Side chains at the interface of a minibinder and a ThuA-like protein

A loop tyrosine, flanked by an arginine and a histidine, marks this site on a bacterial ThuA-like domain-containing protein. A 72-residue minibinder meets the site with two helices, their connecting loop and a tail. All structures and effects on binding here come from computation, not experiment.

Target: MRIPWMTLFLFLTFGASAKSDSAVYSTARRPRALALIGDRYHSPVYIRDNLINALVRENIPVTFIEEVTALNAASLSEHQLLIILRDGMNWPDGYDKPHVKWMTEEQQQAIWDFVNRGGGFLALHNSQGLYPAGGLYYKLFGGDYGSHPKPYTFTIRIEDKNHPITAGVEDFEIFDEQHTVKYYLGREHLLLRSIARDNLEAAAGWWREIGKGRFCYLAPGHTPDALGHPMVQRLIRNALRWLVRVD

Starting binder: DDKEKLLRYYLTQLKQLEKRAKDYAKGNPDGYTMSPEQFAKMAKSTLSFLLKEMYDVLYGDDDDDDDDYYPI

The predicted pose of the binder on its target:
Amino acid sequence: MRIPWMTLFLFLTFGASAKSDSAVYSTARRPRALALIGDRYHSPVYIRDNLINALVRENIPVTFIEEVTALNAASLSEHQLLIILRDGMNWPDGYDKPHVKWMTEEQQQAIWDFVNRGGGFLALHNSQGLYPAGGLYYKLFGGDYGSHPKPYTFTIRIEDKNHPITAGVEDFEIFDEQHTVKYYLGREHLLLRSIARDNLEAAAGWWREIGKGRFCYLAPGHTPDALGHPMVQRLIRNALRWLVRVD
Amino acid sequence: DDKEKLLRYYLTQLKQLEKRAKDYAKGNPDGYTMSPEQFAKMAKSTLSFLLKEMYDVLYGDDDDDDDDYYPI
Repeated sequence: MRIPWMTLFLFLTFGASAKSDSAVYSTARRPRALALIGDRYHSPVYIRDNLINALVRENIPVTFIEEVTALNAASLSEHQLLIILRDGMNWPDGYDKPHVKWMTEEQQQAIWDFVNRGGGFLALHNSQGLYPAGGLYYKLFGGDYGSHPKPYTFTIRIEDKNHPITAGVEDFEIFDEQHTVKYYLGREHLLLRSIARDNLEAAAGWWREIGKGRFCYLAPGHTPDALGHPMVQRLIRNALRWLVRVD
Repeated sequence: DDKEKLLRYYLTQLKQLEKRAKDYAKGNPDGYTMSPEQFAKMAKSTLSFLLKEMYDVLYGDDDDDDDDYYPI
């Protein structure tokens, strides 16, 4: 078994910070996150750096993984929160070959069962794209990747000002990839839209409850500046709290 | 305005690739789970992509590909 240095460091850091908050401390466990981050086009460096800030502030220890096979029923059973910023593509035969879709039916079932039994799932940016069609992953997700232009500046507009996830967030601009999506959960689940200067609009964030668990998608961030943007960080922290039921 | 931001973004991605390469040279002290061999293969592909994108921004090569350029 391999214990990455970053994982060990994060556990120690988070644990120490949490115990300094004057709460009565016992052996009670804090919600723990499993975060699958990074791919060919998304460095795990900026993703980890920005997610750590939000997770520390919300007192959520995290295990970061890059290898997709590390996401499974066993690893999920050790956590209460799943985070994904990675698409469904992999290149087992080399990057000069066509991609394959890495998520197995067993992994889809594991995620489905995890959320239905009370787990939280935070899906970020490209986590809506290129997973197996017609399976449990997309049945859970509520949206599917369409397309995107190259990065530019566009507006994130708050569509639901009353949801806990959008608390304290006002419309803002980011320099990011604007993903279009096929969105199918209905207007009452929509949190955010993205709006380009040429009036391209897309669903950019939504929530749902499935079984005993919760799901949230937030479209930012392809770029380090977008993922680190103060309003995106507020959205992420609010989503983390809502997903682990700490309001 | 966005052209300058895009160039800065690509330069930032190059700096992140460099940081990751340095971390692997130190024996992966930051807890990356990807093997050094897997990283080297991916880094070659990423570098080629970034150089192409920066060239296109600087020289206006507009091959507006219909490639299946999936989410980044």

Each design adds mutations to the working design, the best so far. Residues belong to the binder unless marked as the target's.

T46, in the second helix, hydrogen-bonds to the backbone of target R40, and the tail's Y70 rests on target L130. Is binding up, down or flat after T to E at position 46 and Y to S at position 70? Far down, by prediction. The binder shifts and both new residues only graze the target, suggesting that glutamate is too long or serine too small.

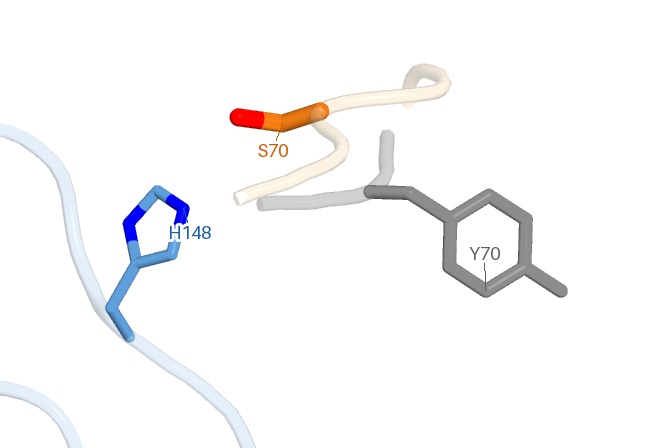
Y to S at position 70 near target H148, with the old binder overlaid on the new pose, the old side chain gray, the new orange and the target blue. Throughout, dashed lines are the polar contacts of just the one model drawn; the text counts only contacts that most of the models share.

Y9, in the first helix, lies against target F175, H222, T223 and P224, and terminal I72 against target Y41, H42, E177 and H222. With Y to D at position 9 and I to A at position 72, would binding suffer? Yes, predicted binding suffers badly. No reliable pose emerges, plausibly because two large packing groups are gone.

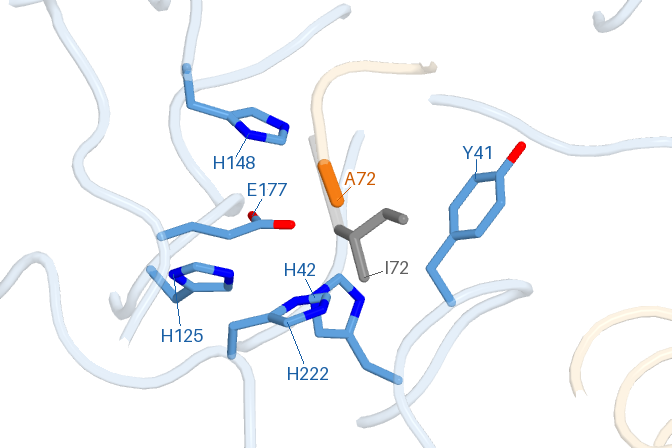
I to A at position 72, with target Y41, H42, E177 and H222.

L6, in the first helix, touches target P151 and F175, and F49, in the second, touches target Y41. Would L to N at position 6 and F to L at position 49 disrupt binding? No, modelled binding looks undisturbed, though the pair is not kept. N6 still meets target F175 and hydrogen-bonds to the backbone of target P151, while leucine seems to cover target Y41 adequately.

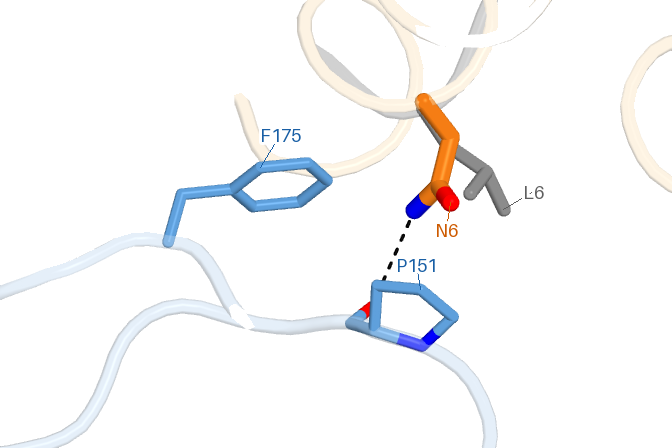
L to N at position 6, with target P151 and F175.

K5, in the first helix, hydrogen-bonds to target T153 and leans on target F175, while loop residue P29 has no steady partner. Do K to L at position 5 and P to H at position 29 make the binder stick better? No, predicted binding is much worse, and the pose is uncertain. Leucine cannot make lysine's hydrogen bond, which may matter, as may a looser loop.

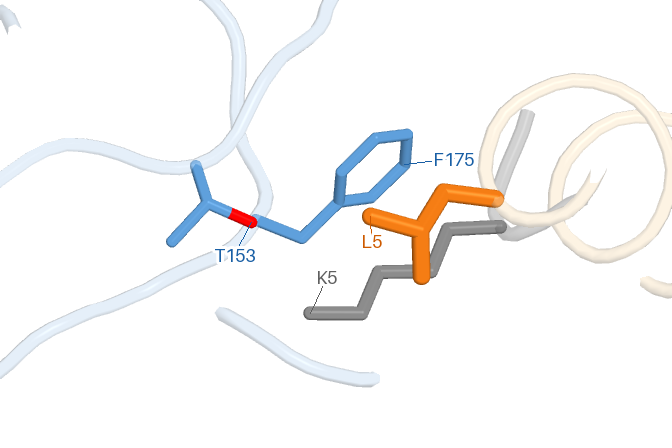
K to L at position 5, with target T153 and F175.

Y9 hydrogen-bonds to target H222 amid its packing contacts, and Y70 meets target L130. Up, down or flat: binding after Y to R at position 9 and Y to L at position 70? Sharply down in the prediction, with no dependable placement. A charge may suit the surface around position 9 poorly, though two rings disappear together.

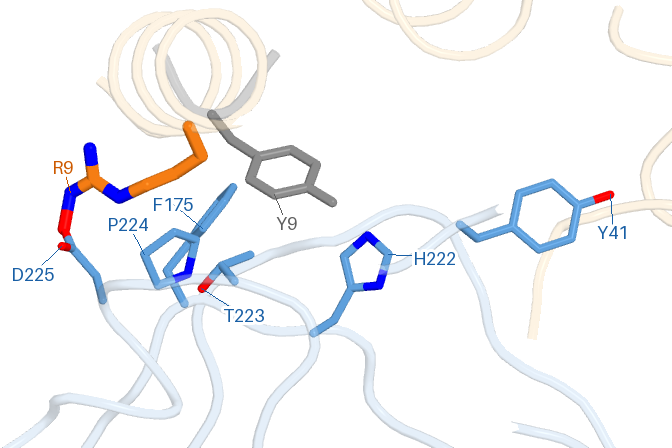
Y to R at position 9, with target F175, H222, T223 and P224.

D2, in the first helix, touches target Y152 and hydrogen-bonds to target T153, while the tail's P71 skims target Y41, H148 and their neighbours. Would binding suffer with D to E at position 2 and P to H at position 71? No, predicted binding improves, and this becomes the working design. E2 bonds to both backbone and side chain of target T153. H71 rests on target Y41, and its backbone bonds to target H148. Longer reach or release from proline's constraints could each contribute.

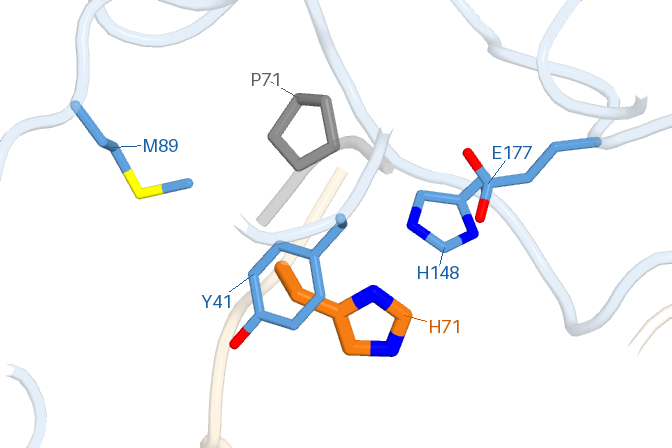
P to H at position 71, overlaid, with target Y41, M89, H148 and E177.

K5 hydrogen-bonds to target T153, and S45, in the second helix, bonds to target R40 beside target Y95. Would K to M at position 5 and S to I at position 45 disrupt binding? Yes, severely, the computation suggests. No trustworthy pose results, perhaps because greasy side chains replace two hydrogen bonders.

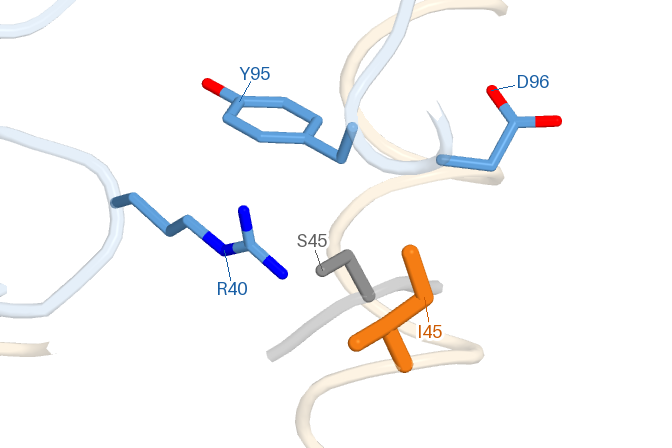
S to I at position 45, with target R40, Y95 and D96.

R20, in the first helix, touches target P44 and forms a salt bridge with target E66, while Y70 now contacts target M89 and L130. Do R to Y at position 20 and Y to F at position 70 tighten binding? No, it is predicted to weaken. In a shifted pose, Y20 covers target P44 and V45 and bonds to target E66, but F70 hardly reaches the target. The loosened tail may be the cost.

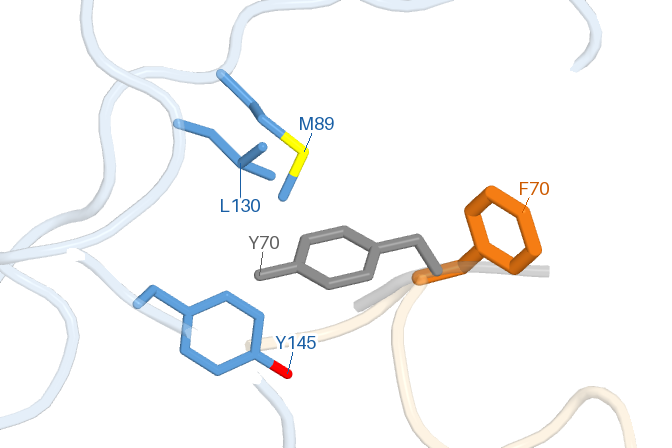
Y to F at position 70, with target M89, L130 and Y145.

In the tail, D64 brushes target K150, and I72 now nestles among target D87, G129, Y145 and H148. Does binding rise, fall or hold after D to E at position 64 and I to E at position 72? It falls steeply in the model. The binder moves, E64 has no steady partner, E72 relocates to target H99, and H71 loses its hold. A carboxylate probably fits poorly beside acidic target D87.

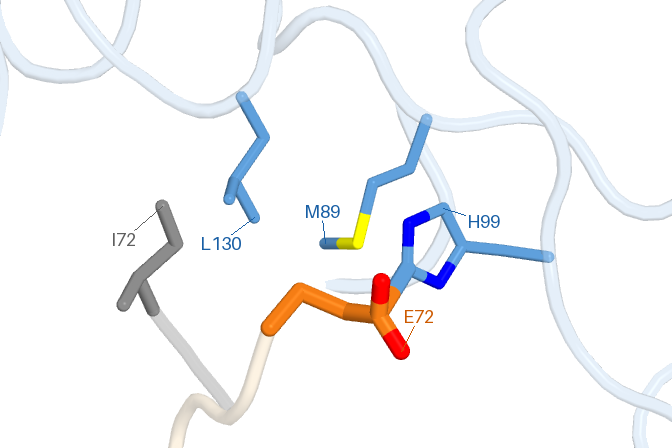
I to E at position 72, overlaid, with target M89, H99 and L130.

Loop residue G31 makes no lasting contact, while M42, in the second helix, lies on target R40 and Y95. Given G to V at position 31 and M to Q at position 42, would binding suffer? Yes, it is expected to. V31 stays unengaged, Q42 keeps only target Y95, and Y32 loses some packing. Glutamine may pack less well, or valine may strain the loop.

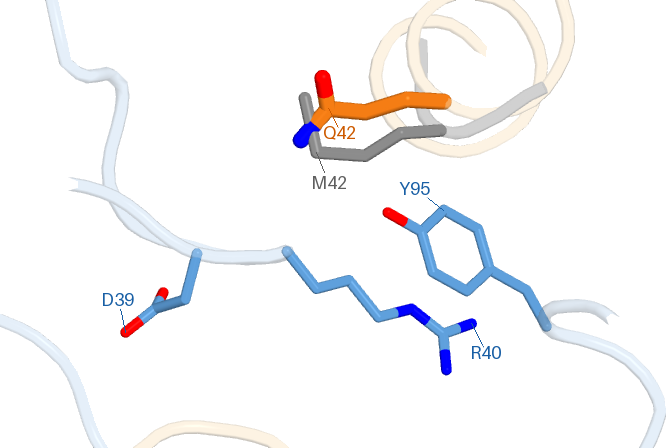
M to Q at position 42, with target D39, R40 and Y95.

R20 pairs with target E66, and loop residue D30 with target R48. Would R to A at position 20 and D to E at position 30 disrupt binding? Yes, computed binding drops greatly. Neither replacement holds a contact, and Q16 lets go of target S43 and V45. Alanine is probably too small, though the lost pairing at position 30 may also count.

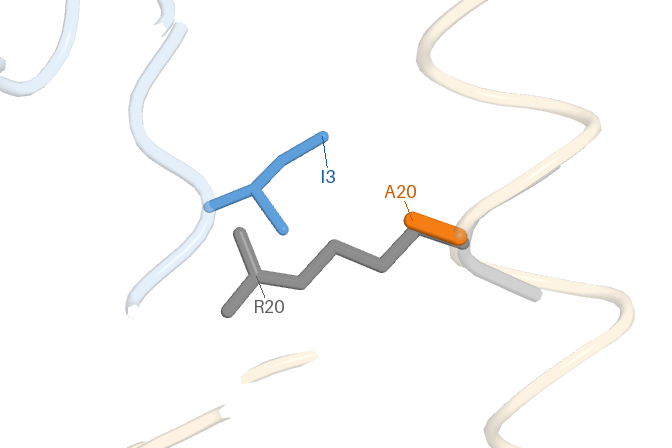
R to A at position 20, overlaid, with target I3.

In the loop, T33 makes backbone hydrogen bonds with target E66, and M34 grazes target E66 and E67. Do T to P at position 33 and M to G at position 34 help the binder stick? No, predicted binding is far weaker. P33 merely rests on target E66, G34 is unengaged, and Y32 loses packing. Proline's lack of both hydroxyl and backbone NH is a likely contributor.

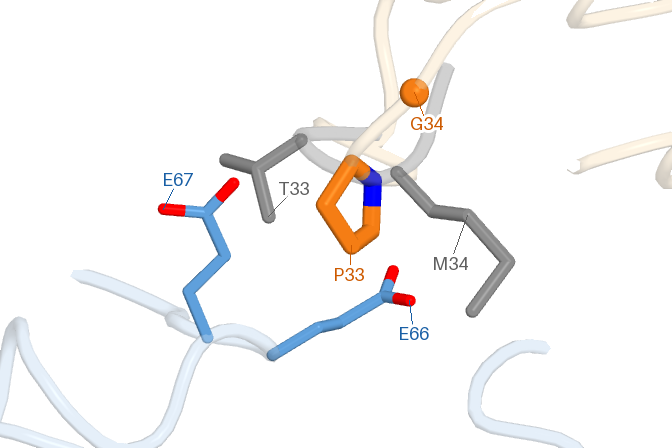
T to P at position 33 and M to G at position 34, overlaid, with target E66 and E67.

Y9 spans target P151, F175 and H222 through P224, bonding to that histidine, while the tail's D63 is free. Up, down or flat after Y to F at position 9 and D to N at position 63? Predicted binding is about flat, and the working design stays. N63 is also free, and F9 still covers target H222 through P224, so the ring seems to matter more than its hydroxyl.

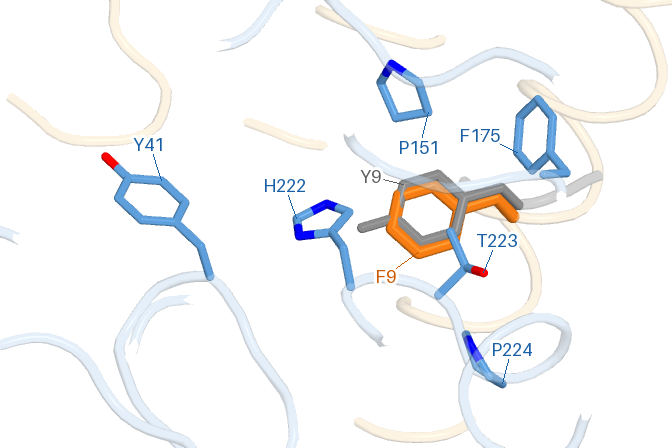
Y to F at position 9, with target P151, F175, H222, T223 and P224.

E53, in the second helix, forms a salt bridge with target K150, and H71 engages target Y41 and H148. Would binding suffer from E to H at position 53 and H to R at position 71? Yes, heavily, by prediction. R71 preserves both contacts while H53 scarcely reaches target K150, making the broken bridge the likelier cause.

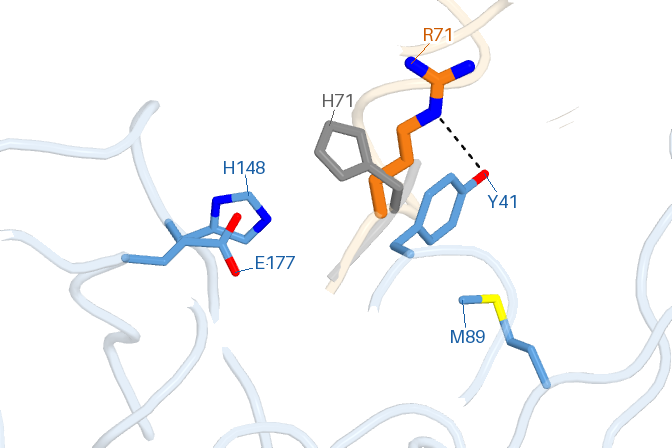
H to R at position 71, with target Y41, M89, H148 and E177.

R20 contacts target P44 and E66, and K41, in the second helix, skims target Y95. Would R to G at position 20 and K to H at position 41 disrupt binding? Yes, the predicted loss is large, with no settled pose. Glycine offers nothing to pack with and may destabilize the helix.

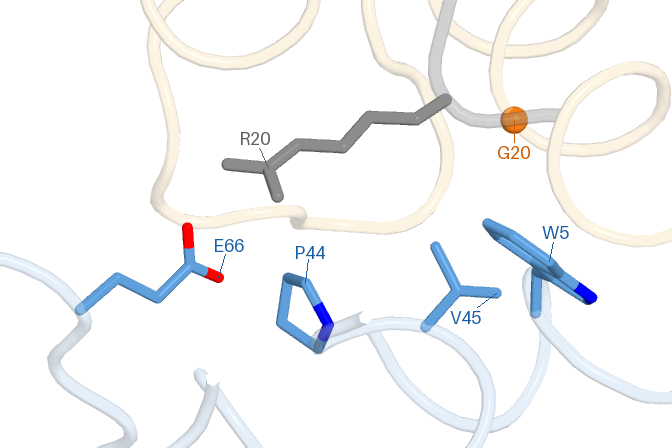
R to G at position 20, with target W5, P44, V45 and E66.

D63 has no steady partner, and I72 sits among target D87, G129, Y145 and H148. Do D to W at position 63 and I to M at position 72 strengthen binding? No, modelled binding is much worse. W63 stays free, while M72 packs broadly and bonds through its backbone to target H42 and N126. These contacts do not explain the drop.

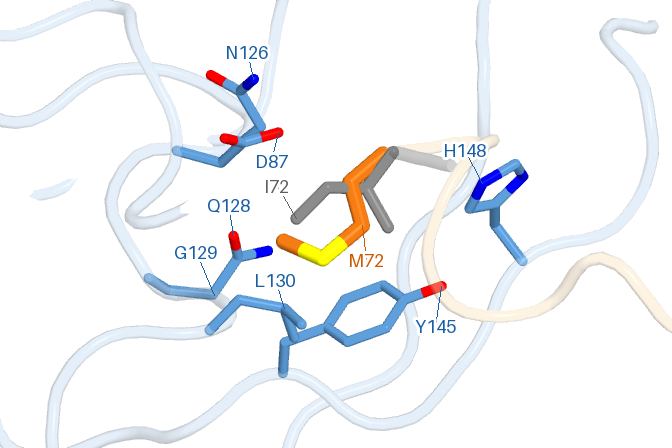
I to M at position 72, with target N126, G129, L130 and Y145.

Neither the loop's P29 nor the tail's D62 holds the target. Is binding up, down or flat after P to E at position 29 and D to I at position 62? Down, as computed. E29 remains free, I62 brushes target K150, and R20 and Y32 lose packing, hinting at an indirect effect through loop shape.

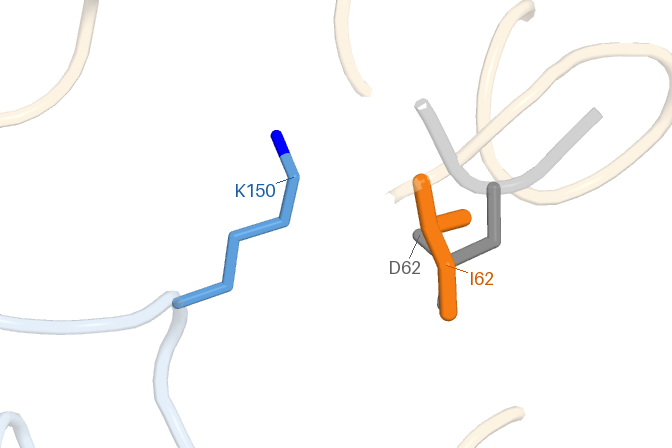
D to I at position 62, with target K150.

Q16, in the first helix, touches target V45 and hydrogen-bonds to target S43 and the backbone of target Y46, while R20 holds target P44 and E66. With Q to Y at position 16 and R to F at position 20, would binding suffer? No, it is predicted to improve, and both mutations are kept. Y16 covers target V45, Y46 and P224, F20 covers target P44 and V45, and K19 gains a salt bridge with target D49. Together, the rings on this largely nonpolar patch appear to outweigh the lost polar bonds.

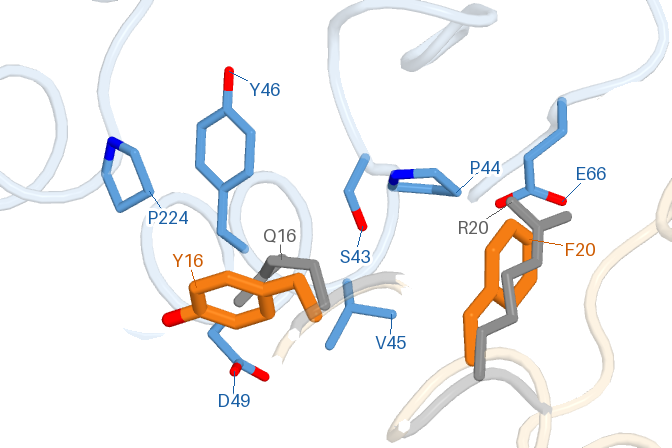
Q to Y at position 16 and R to F at position 20, with target P44, V45, Y46, E66 and P224.

The best design overall carries E2, Y16, F20 and H71. Its interface is modelled with confidence, and it is predicted to bind far better than the start.

Final binder: DEKEKLLRYYLTQLKYLEKFAKDYAKGNPDGYTMSPEQFAKMAKSTLSFLLKEMYDVLYGDDDDDDDDYYHI

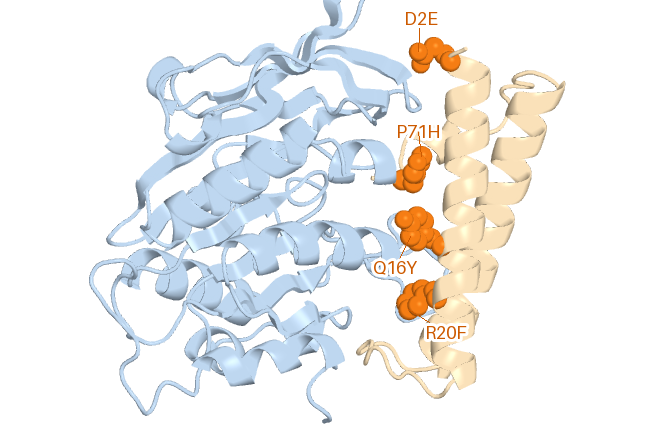
The final complex, with the target pale blue, the binder pale orange and side chains that differ from the start as orange spheres.

What does this target want from a binder? Along the first helix, the predictions favor an aromatic ring at position 9 against target H222 through P224, paired rings at 16 and 20 over target P44 through Y46, and hydrogen-bonding side chains at 2 and 5 for target T153. In the loop, they favor keeping D30, Y32 and T33 against target R48 and E66. The second helix does best with methionine at 42 and small hydroxyl residues at 45 and 46 near target R40, a hydrophobic residue at 49 on target Y41, and an acid at 53 facing target K150. The favored tail ends in Y70, H71 and I72.

The predictions disfavor charge at 9 or 72, tiny residues at 20, greasy replacements at 5 or 45, and changes to the loop's glycine and proline pattern. Because the mutations come in pairs, each single-position preference remains an inference.